The most distinctive residue at this site was a leucine, exposed on a target helix otherwise crowded with arginines and alanines. It offered a binder a small greasy foothold in strongly basic surroundings, with a few acidic residues close by. The target was a BLUF domain-containing protein from Burkholderiales; BLUF domains are known as flavin-binding sensors of blue light. The binder was a 64-residue helical miniprotein whose C-terminal tail also lay against the target.

Target sequence: MSDLQCLLYMSTAARDMAPDELDAMLLRARARNQSMGITGALLHYGGRFVQILEGESASVEQCFQRISADKRHGEITRIHSGPVAAPSFPDWSMRYVVNAGPPDRAVVAFLDELQCRPSPETVRQAIALLGRLAGGSADWQSR

Starting binder sequence: DEKEIMYEILAEDPDYYRRIRRYLRRYFPSLEDYREAMRTMGREEFGEIIVEYLEEKDENGYYI

This is the structural model for those sequences.
């Protein structure tokens, strides 16, 4: 029986990151995720990170505890965790997507709602958004 | 094993050295040194150097 879980969290980037710092961070995170059987996606938008982690419950929780201990996140909020029947990002140890242009007001408002008043509907919408962006939108960059 | 996985990620993307050179140049001062190490060093040994160096930077780095 699969013990597949997902965990969605949001945080505020404590400071701007140089591109090489970001690349080193992603390298570390991807190796970690692959070694632990974790898949997922990371959105960097308007100074915020939104990440979904998928994998065995113990692995996902251990990973999140380590992430949460890093005080360089401005604020970190567990938005949702729970069982899933299948991974949404099975081919990615971590799909990273960033908005290259000015933030879209509708997306900012949605992330504000997700952060302050998450609901089952907004969680589903957030996962769907990550899935669409991970699929290679022309208006988004991946690293 | 994270060390072997680290090697595999880096082997699939040879351009990674250029992107994070600041973090790798202490061990691999040039791209040629880096490529030679990947060819001649054991996979686990190479991966361990990368993991240990990134862990050293993590004391002041960013964990996601």
């Amino acid at each position: 029986m699969s013990d597949l879980q997902c965990l969605l969290y949001m945080s505020t980037a404590a400071r701007d990151m140089a591109p090489d710092e970001l690349d080193a961070m992603l390298l570390r995170a991807r190796a970690r995720n692959q070694s632990m059987g974790i898949t997922g996606a990371l959105l960097h938008y308007g100074g915020r990170f939104v990440q979904i982690l998928e994998g065995e419950s113990a692995s996902v929780e251990q990973c999140f505890q380590r992430i949460s201990a890093d005080k360089r996140h401005g604020e970190i909020t567990r938005i949702h965790s729970g069982p899933v029947a299948a991974p949404s990002f099975p081919d990615w140890s971590m799909r990273y997507v960033v908005n290259a242009g000015p933030p879209d007001r509708a997306v900012v408002a949605f992330l504000d709602e997700l952060q302050c008043r998450p609901s089952p509907e907004t969680v589903r919408q957030a996962i769907a958004l990550l899935g669409r962006l991970a699929g290679g939108s022309a208006d988004w960059q991946s690293r | 094993d994270e060390k072997e996985i680290m090697y595999e990620i880096l082997a699939e993307d040879p351009d990674y050295y250029r992107r994070i050179r600041r973090y790798l140049r202490r061990y691999f001062p040039s791209l040629e040194d880096y490529r030679e190490a990947m060819r001649t060093m054991g996979r686990e040994e190479f991966g361990e150097i990368i993991v240990e160096y990134l862990e050293e930077k993590d004391e002041n780095g960013y964990y996601i």

The leucine was the target's L27. In the starting model, the binder's first helix covered it with M6, I9 and L10, while I5 sat further along against the target's A31, Q34 and S35. The second helix faced the acidic end of the site: R19 formed a salt bridge with the target's D23, and R22 formed one with D20. The binder's tail, from G61 to I64, ran across a patch made up of the target's M17, M25, F49, R72 and H73.

Both the structures and the effects described here were computed, each effect resting on how a structure prediction model scored the interface, and nothing was measured. Each design was built from the parent, meaning the best design up to that point.

The first design carried the substitution Y62M. Y62 sat in the binder's C-terminal tail, where its ring lay against the target's M17, M25, F49, R72 and H73. The predicted effect was close to neutral, and the parent was kept. M62 still reached F49, R72 and H73 but lost M17 and M25. This thinner contact brought no clear predicted loss, and the contacts did not show why.

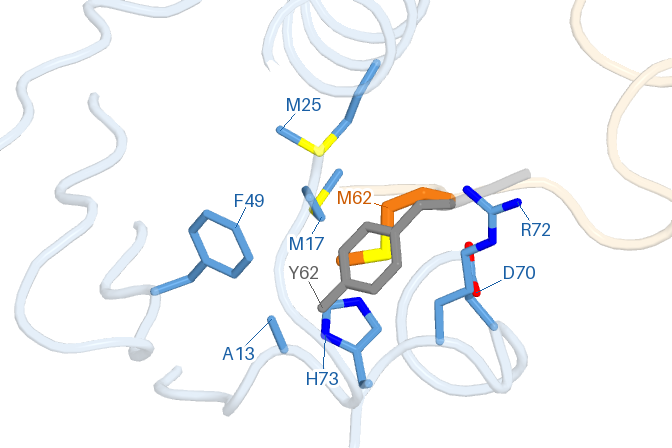
Close-up of Y62M, with the old side chain in gray, the new one in orange and target residues including M17, M25, F49, R72 and H73 in blue. In every panel, a dashed line is a polar contact in that particular model; the discussion ignores those that don't recur across predictions.

The next design combined E44K, E55D and I64V. E44, on the binder's fourth helix, had no steady contact with the target. E55, on the same helix, formed a salt bridge with the target's R28. I64, at the very end of the tail, nestled among M25, L42, F49 and H73, and its backbone hydrogen-bonded to Q51. Together the three substitutions gave a plain predicted gain, and this design became the parent. D55 kept the salt bridge with R28, K44 still touched nothing steadily, and V64 only grazed M25 and H73. M6 gained contact with R28, while Y62 moved away from M25 and F49. With fewer tail contacts than before, the model did not explain the gain, and no single substitution could be credited.

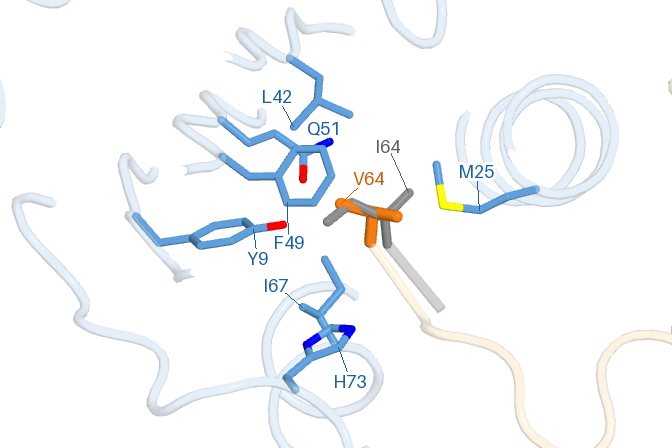
Close-up of I64V, one of the substitutions in this design, with target residues including M25, L42, F49, Q51 and H73.

Y63D was tried next. Y63, in the binder's tail, made only light contact with the target's R28, D70 and H73 in the new parent. The design scored far below the parent, which stayed in place. The model no longer settled on a trustworthy placement for the binder, so there were no new contacts to read. A likely reason was the loss of the large aromatic side chain, for which a short acid was a poor substitute.

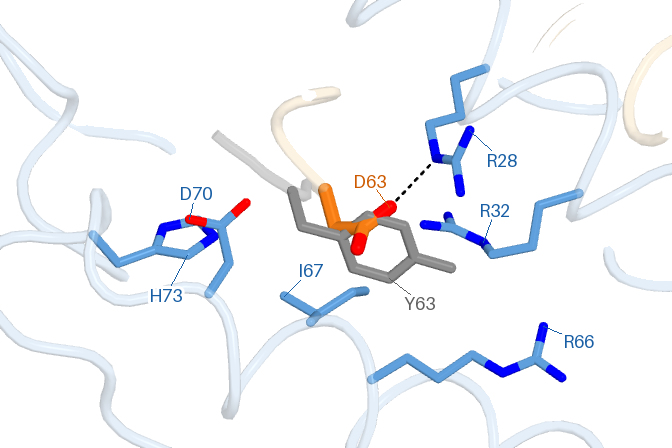
Close-up of Y63D, with target residues including R28, R66, I67, D70 and H73.

L10S changed a residue on the binder's first helix. L10 rested directly against the target's L27, one nonpolar side chain on another. The result was a large predicted loss, and the parent was unchanged. Here too the predicted placement was unreliable. Serine is small and polar, so it probably could not replace the leucine's greasy contact with L27.

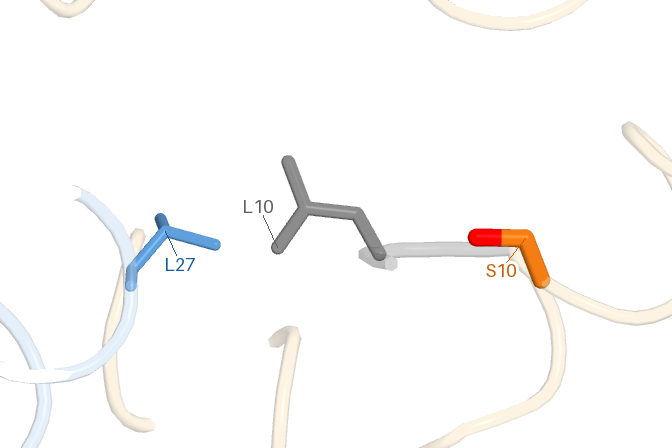
Close-up of L10S, laid onto the earlier design's pose, with the target's L27.

Another design joined I5L, L10A and Y62L. I5, on the first helix, covered the target's A31, Q34 and S35; L10 covered L27; and Y62, in the tail, now leaned on R15. Scores fell far below the parent's, and the parent was retained. No dependable binding pose came out of the model. Alanine at position 10 would have left less nonpolar surface for L27, which may have contributed, but the three changes could not be separated.

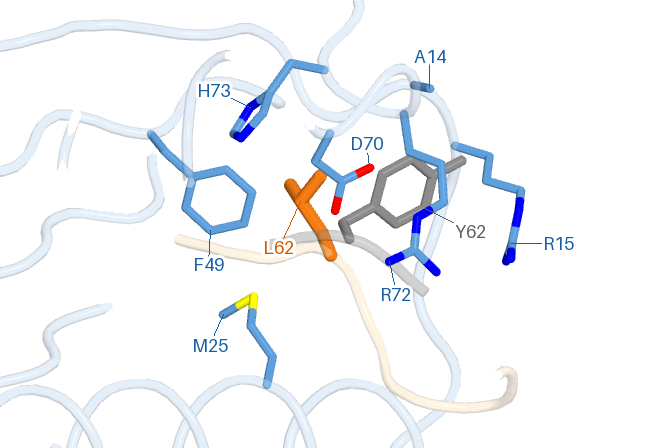
Close-up of Y62L, one of the substitutions in this design, with target residues including R15, M25, F49, R72 and H73.

M6W enlarged a first-helix residue of the binder. M6 lay against the target's L27, R28 and A31. The modelled interaction became much weaker, and the parent held. The model was unsure where the binder belonged, leaving no contacts for W6. The bulky, rigid tryptophan was probably too large for a space that the slimmer, flexible methionine had filled.

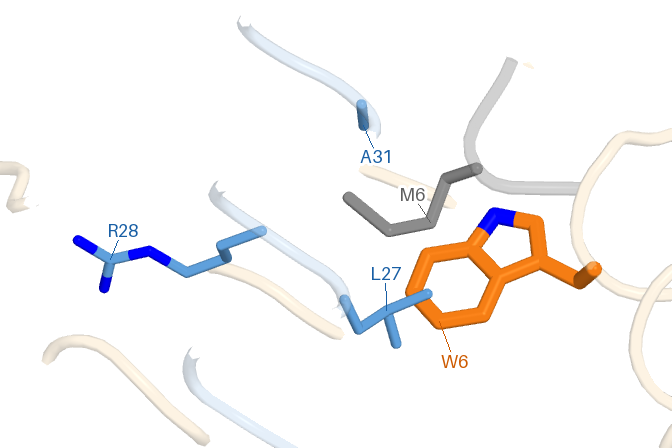
Close-up of M6W, laid onto the earlier design's pose, with the target's L27, R28 and A31.

R19E, L54V and Y63I came together in one design. R19, on the second helix, both touched the target's D23 and formed a salt bridge with it. L54, on the fourth helix, covered A24, L27 and R28, and Y63 brushed R28, D70 and H73. There was a predicted loss of ordinary size, and the parent was not replaced. E19 touched P19, D20 and D23, with a backbone hydrogen bond to D23. V54 kept A24 and R28 but lost L27, while I63 reached I67 and D70 and made backbone hydrogen bonds to D70 and H73. Y16 lost its contacts with D23 and L27, and the neighboring Y17 took up both. Replacing a positive side chain with a negative one beside D23 was a plausible part of the cost, though the design did not isolate it.

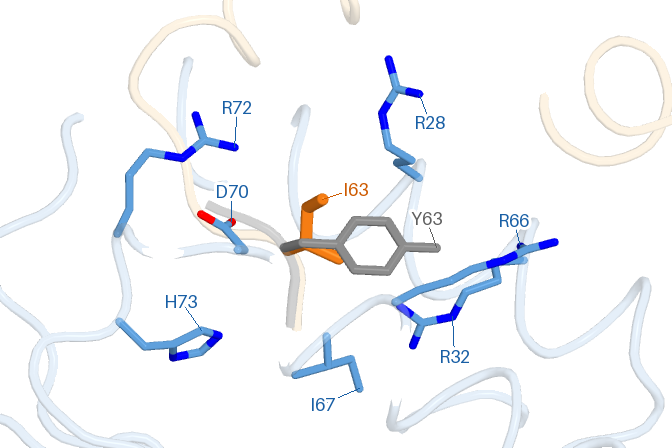
Close-up of Y63I, one of the substitutions in this design, with target residues including R28, R66, I67, D70 and H73.

Y62F removed only the hydroxyl group from the tail tyrosine, which in the parent leaned on the target's R15. This design scored below the parent, by a plain but not large margin, and was not carried forward. F62 nevertheless gained a broad set of neighbors: A13, M17, M25, F49, R72 and H73. More contact came with a weaker predicted interaction, so the contacts did not account for the result.

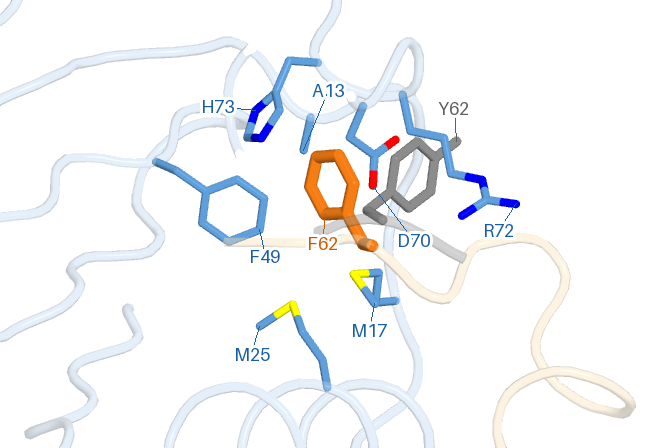
Close-up of Y62F, with target residues including A13, M17, M25, F49, R72 and H73.

The following design paired two first-helix substitutions, E2M and L10I, with L54R on the fourth helix. E2 touched the target's A31, L10 covered L27, and L54 spanned A24, L27 and R28. The outcome was a large predicted loss, and the parent remained. The model gave no reliable placement. L54R put a positive charge where a nonpolar side chain had met L27 and R28, a likely handicap so close to another arginine, but its share of the loss was unknown.

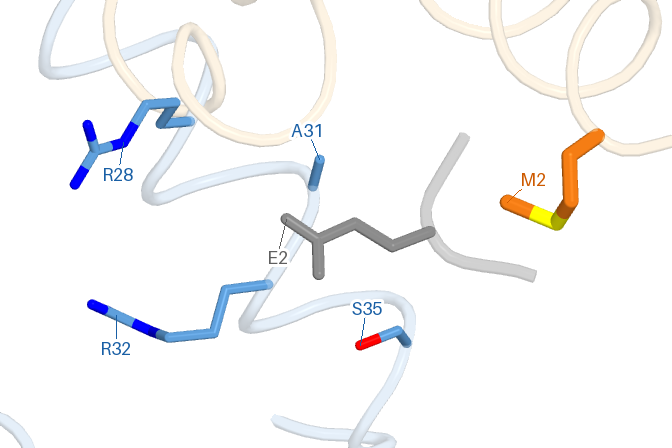
Close-up of E2M, one of the substitutions in this design, laid onto the earlier design's pose, with the target's R28, A31, R32 and S35.

L10K returned to the first-helix leucine that rested against the target's L27. Scores dropped far below the parent's, and the parent stayed. As with the serine version, the predicted pose could not be trusted. The charged end of a lysine was probably a poor match for a nonpolar leucine.

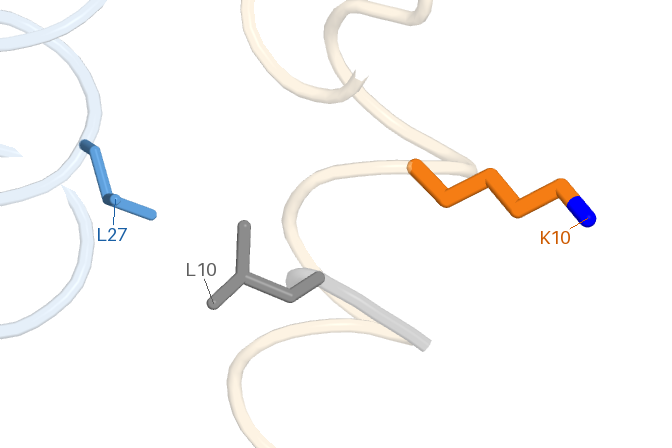
Close-up of L10K, laid onto the earlier design's pose, with the target's L27.

M6D altered the first-helix methionine that touched the target's L27, R28 and A31. A large predicted loss followed, and the parent was kept. The model again left the binder without a dependable position. Aspartate is short and charged, so it probably failed to replace the methionine's nonpolar contact, even with R28 nearby.

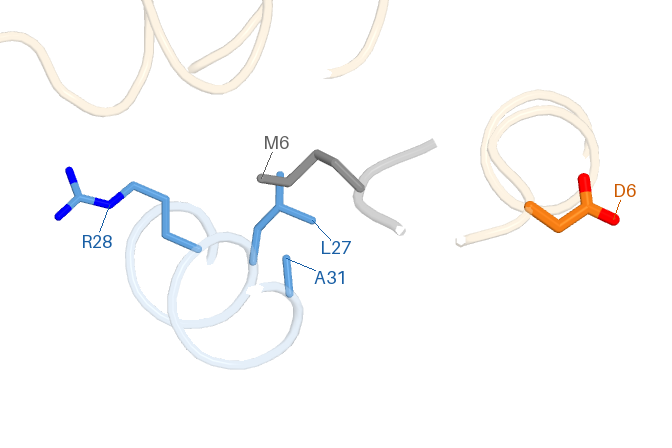
Close-up of M6D, laid onto the earlier design's pose, with the target's L27, R28 and A31.

I5N, L10V and V64N were combined next. I5 covered the target's A31, Q34 and S35; L10 covered L27; and V64, at the end of the tail, lightly met M25 and H73. The modelled interaction was far weaker than the parent's, so the parent did not change. No credible pose emerged. Two of the three substitutions exchanged a nonpolar side chain for a polar amide, which may have stripped away greasy contact, but the design could not say which mattered.

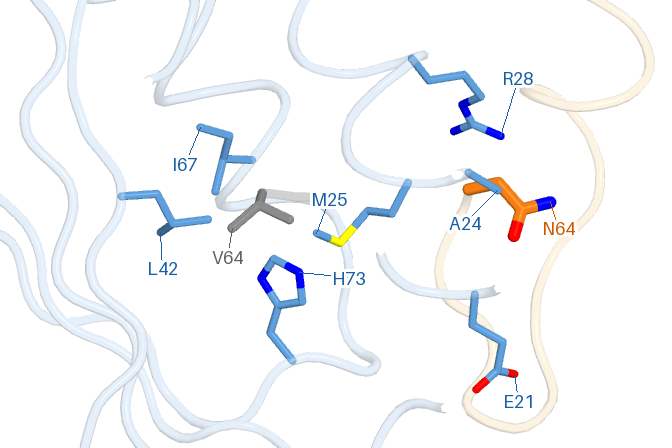
Close-up of V64N, one of the substitutions in this design, laid onto the earlier design's pose, with target residues including M25, L42, I67 and H73.

A further design held M6S, D55K and V64M. M6 touched the target's L27, R28 and A31, D55 on the fourth helix formed a salt bridge with R28, and V64 grazed M25 and H73. It ranked far below the parent, which was left as it was, and the predicted position was not reliable. D55K would have set a positive charge near the positive R28, a plausible source of trouble, though M6S and V64M were changed at the same time.

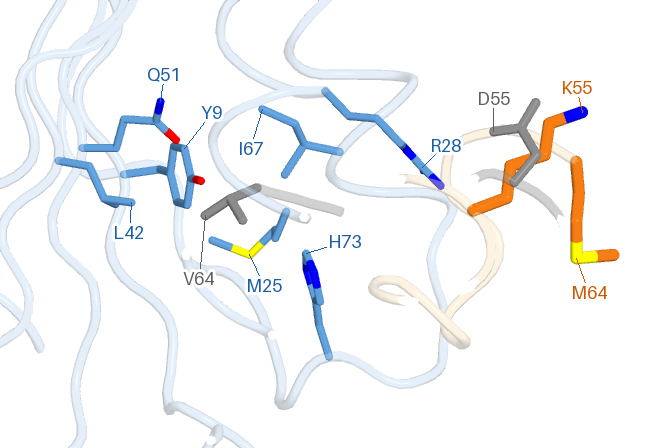
Close-up of V64M and D55K, laid onto the earlier design's pose, with target residues including M25, R28, L42, Q51 and H73.

E2Q, D55E and D58L formed the next combination. E2 touched the target's A31, while D55 and D58, at the end of the fourth helix and in the loop beyond it, each formed a salt bridge with R28. The predicted loss was large, and the parent survived. The model did not place this version with any certainty. Two of the changes removed a negative charge from a binder facing many arginines, which may have hurt; the combination left the individual effects open.

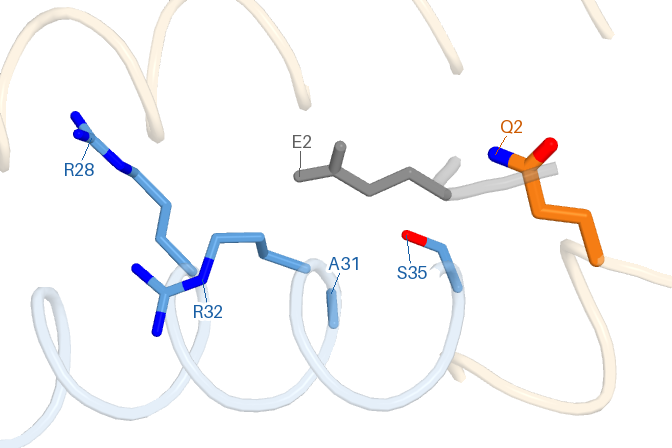
Close-up of E2Q, one of the substitutions in this design, laid onto the earlier design's pose, with the target's R28, A31, R32 and S35.

E2S was then tested alone, at the start of the first helix, where E2 touched the target's A31. The design scored below the parent, a plain loss, and was set aside. S2 had only faint contact with A31 and S35. Losing a negative charge close to R28 and R32 was the likeliest reason.

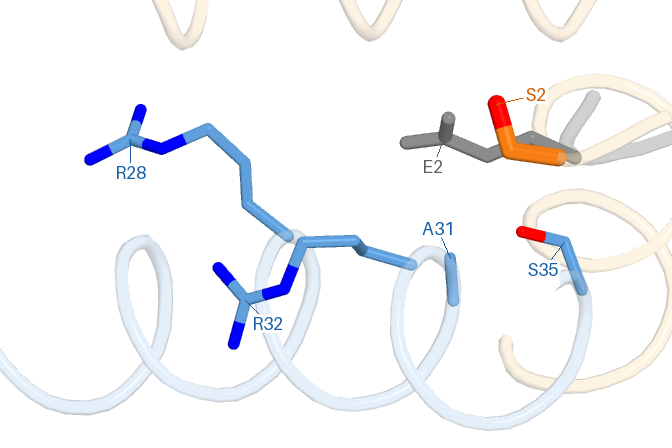
Close-up of E2S, with the target's R28, A31, R32 and S35.

I20N changed the second helix, where I20 lay against the target's D23 and A24. It brought a large predicted gain, and this design became the parent. N20 touched D20 and D23 and hydrogen-bonded to D23. Elsewhere, K57 formed a salt bridge with D20 and touched A24, and the backbone of N60 hydrogen-bonded to R15. Some contacts were lost: E2 left A31, R19 no longer pressed against D23, and Y16 gave up its hydrogen bond to D23's backbone. A polar amide probably suited this acidic corner better than a greasy isoleucine.

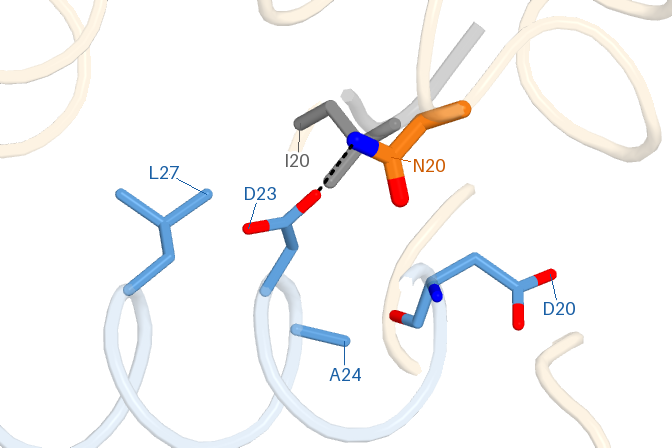
Close-up of I20N, with the target's D20, D23, A24 and L27.

E2P, R22H and L54F were introduced together. In the new parent, E2 lay against the target's R32 and formed a salt bridge with R66. R22, on the second helix, only skimmed D20, and L54 covered A24, L27 and R28, with a backbone hydrogen bond to R28. Scores fell far below the parent's, and the parent stood. P2 lightly met A31 and S35, H22 still just skimmed D20, and F54 kept the three side-chain contacts but not the backbone hydrogen bond. N20 also lost its contact with D23, K57 its contact with A24, and Y62 its contact with R15. Proline could not keep the salt bridge to R66, a probable part of the loss, but the other changes could not be ruled out.

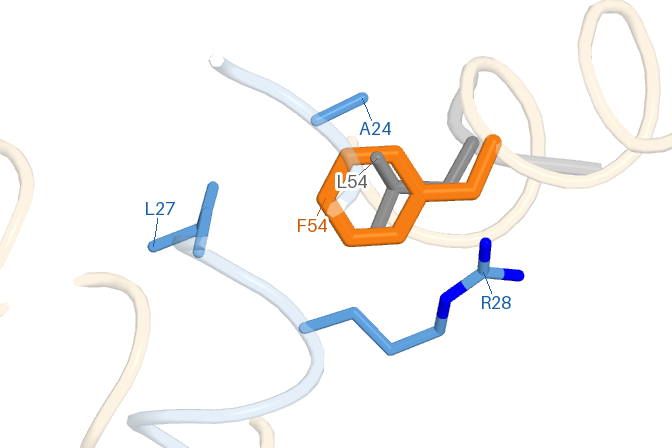
Close-up of L54F, one of the substitutions in this design, with the target's A24, L27 and R28.

Y16D altered a second-helix tyrosine that lay against the target's D23. The modelled interaction became far weaker, and the parent was retained. D16 made only slight contact with L27, and the whole binder shifted. E2 lost both R32 and its salt bridge with R66, and I9 lost L27, while Y63 gained M25 and a backbone hydrogen bond to D70. Exchanging an aromatic ring for a negative charge near the negative D23 was the likely cause.

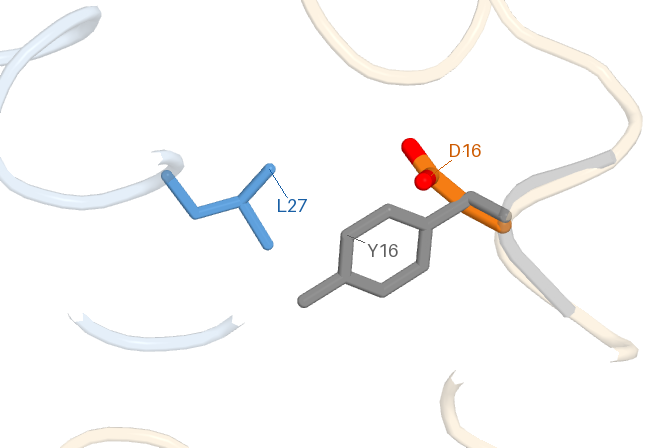
Close-up of Y16D, with the old binder laid onto the new pose and the target's L27 shown.

Another design brought together D1S, I5N and N20Q. D1, at the start of the chain, skimmed the target's S35. I5 covered A31, Q34 and S35, and N20 touched D20 and D23 while hydrogen-bonding to D23. The design scored far below the parent, so the parent was again left unchanged. Neither S1 nor N5 held a steady contact. Q20 hydrogen-bonded to the backbone of D20 and touched A24, but no longer met D23. The binder shifted, and the E2 salt bridge with R66 was lost, as were N60's backbone hydrogen bond to R15 and Y62's contact with A13. The loss of nonpolar contact at I5 may have mattered, but the longer amide at position 20 could have done so too.

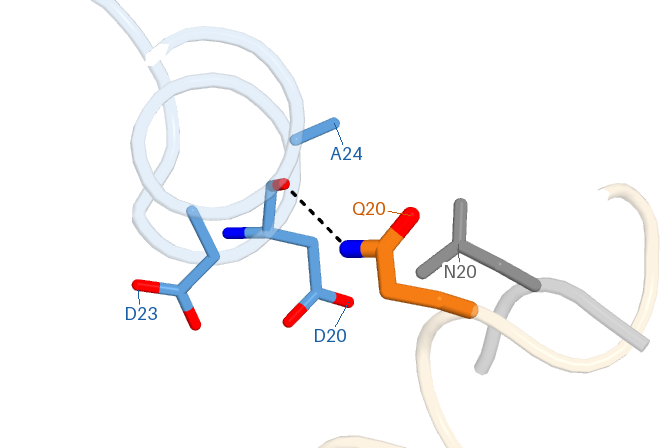
Close-up of N20Q, one of the substitutions in this design, with the old binder laid onto the new pose and the target's D20, D23 and A24 shown.

The overall best was therefore the design carrying E44K, E55D, I64V and I20N, with a large predicted gain over the starting binder.

Final binder sequence: DEKEIMYEILAEDPDYYRRNRRYLRRYFPSLEDYREAMRTMGRKEFGEIIVEYLDEKDENGYYV

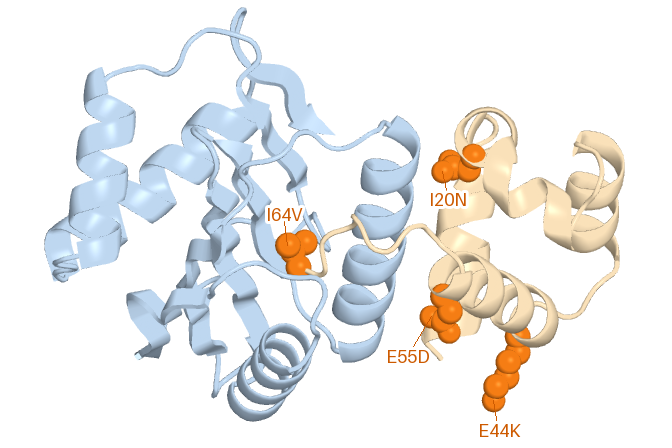
The whole final complex, with the target in pale blue, the binder in pale orange and the side chains that differ from the start shown as orange spheres.

Taken together, the predictions favored a binder that covered the target's L27 with nonpolar side chains and placed suitable polar or charged groups around it. L10 and M6 were the clearest anchors. Leucine was favored at position 10, where serine and lysine each failed alone; alanine, isoleucine and valine appeared only in losing combinations, so their own effects stayed uncertain. Methionine was favored at position 6 over both the bulky tryptophan and the charged aspartate. I5 and L54 also made nonpolar contacts in the final model, but every change to them came with others, which made the case for keeping them weaker.

At the acidic corner formed by the target's D20 and D23, the predictions favored asparagine at position 20 over isoleucine. Glutamine there remained unresolved, since it was tried only in company. Y16 was favored over aspartate, and a negative charge facing D23 was best avoided. R19 and K57 suited this corner by charge, forming salt bridges with D23 and D20 in the final model, though neither was tested alone.

Toward the target's arginines, an acid was favored at position 2, where serine alone brought a loss. D55 formed a salt bridge with R28, but glutamate had formed one too, and the preference between them was never isolated. In the tail, Y63 was favored over aspartate, while Y62 gave a mixed picture: methionine was neutral in the starting binder, and phenylalanine was worse in a later parent. V64 belonged to the final design, but its own contribution remained unknown. The main things to avoid were charged or small polar side chains against L27, excess bulk at position 6, and the loss of negative charge at position 2.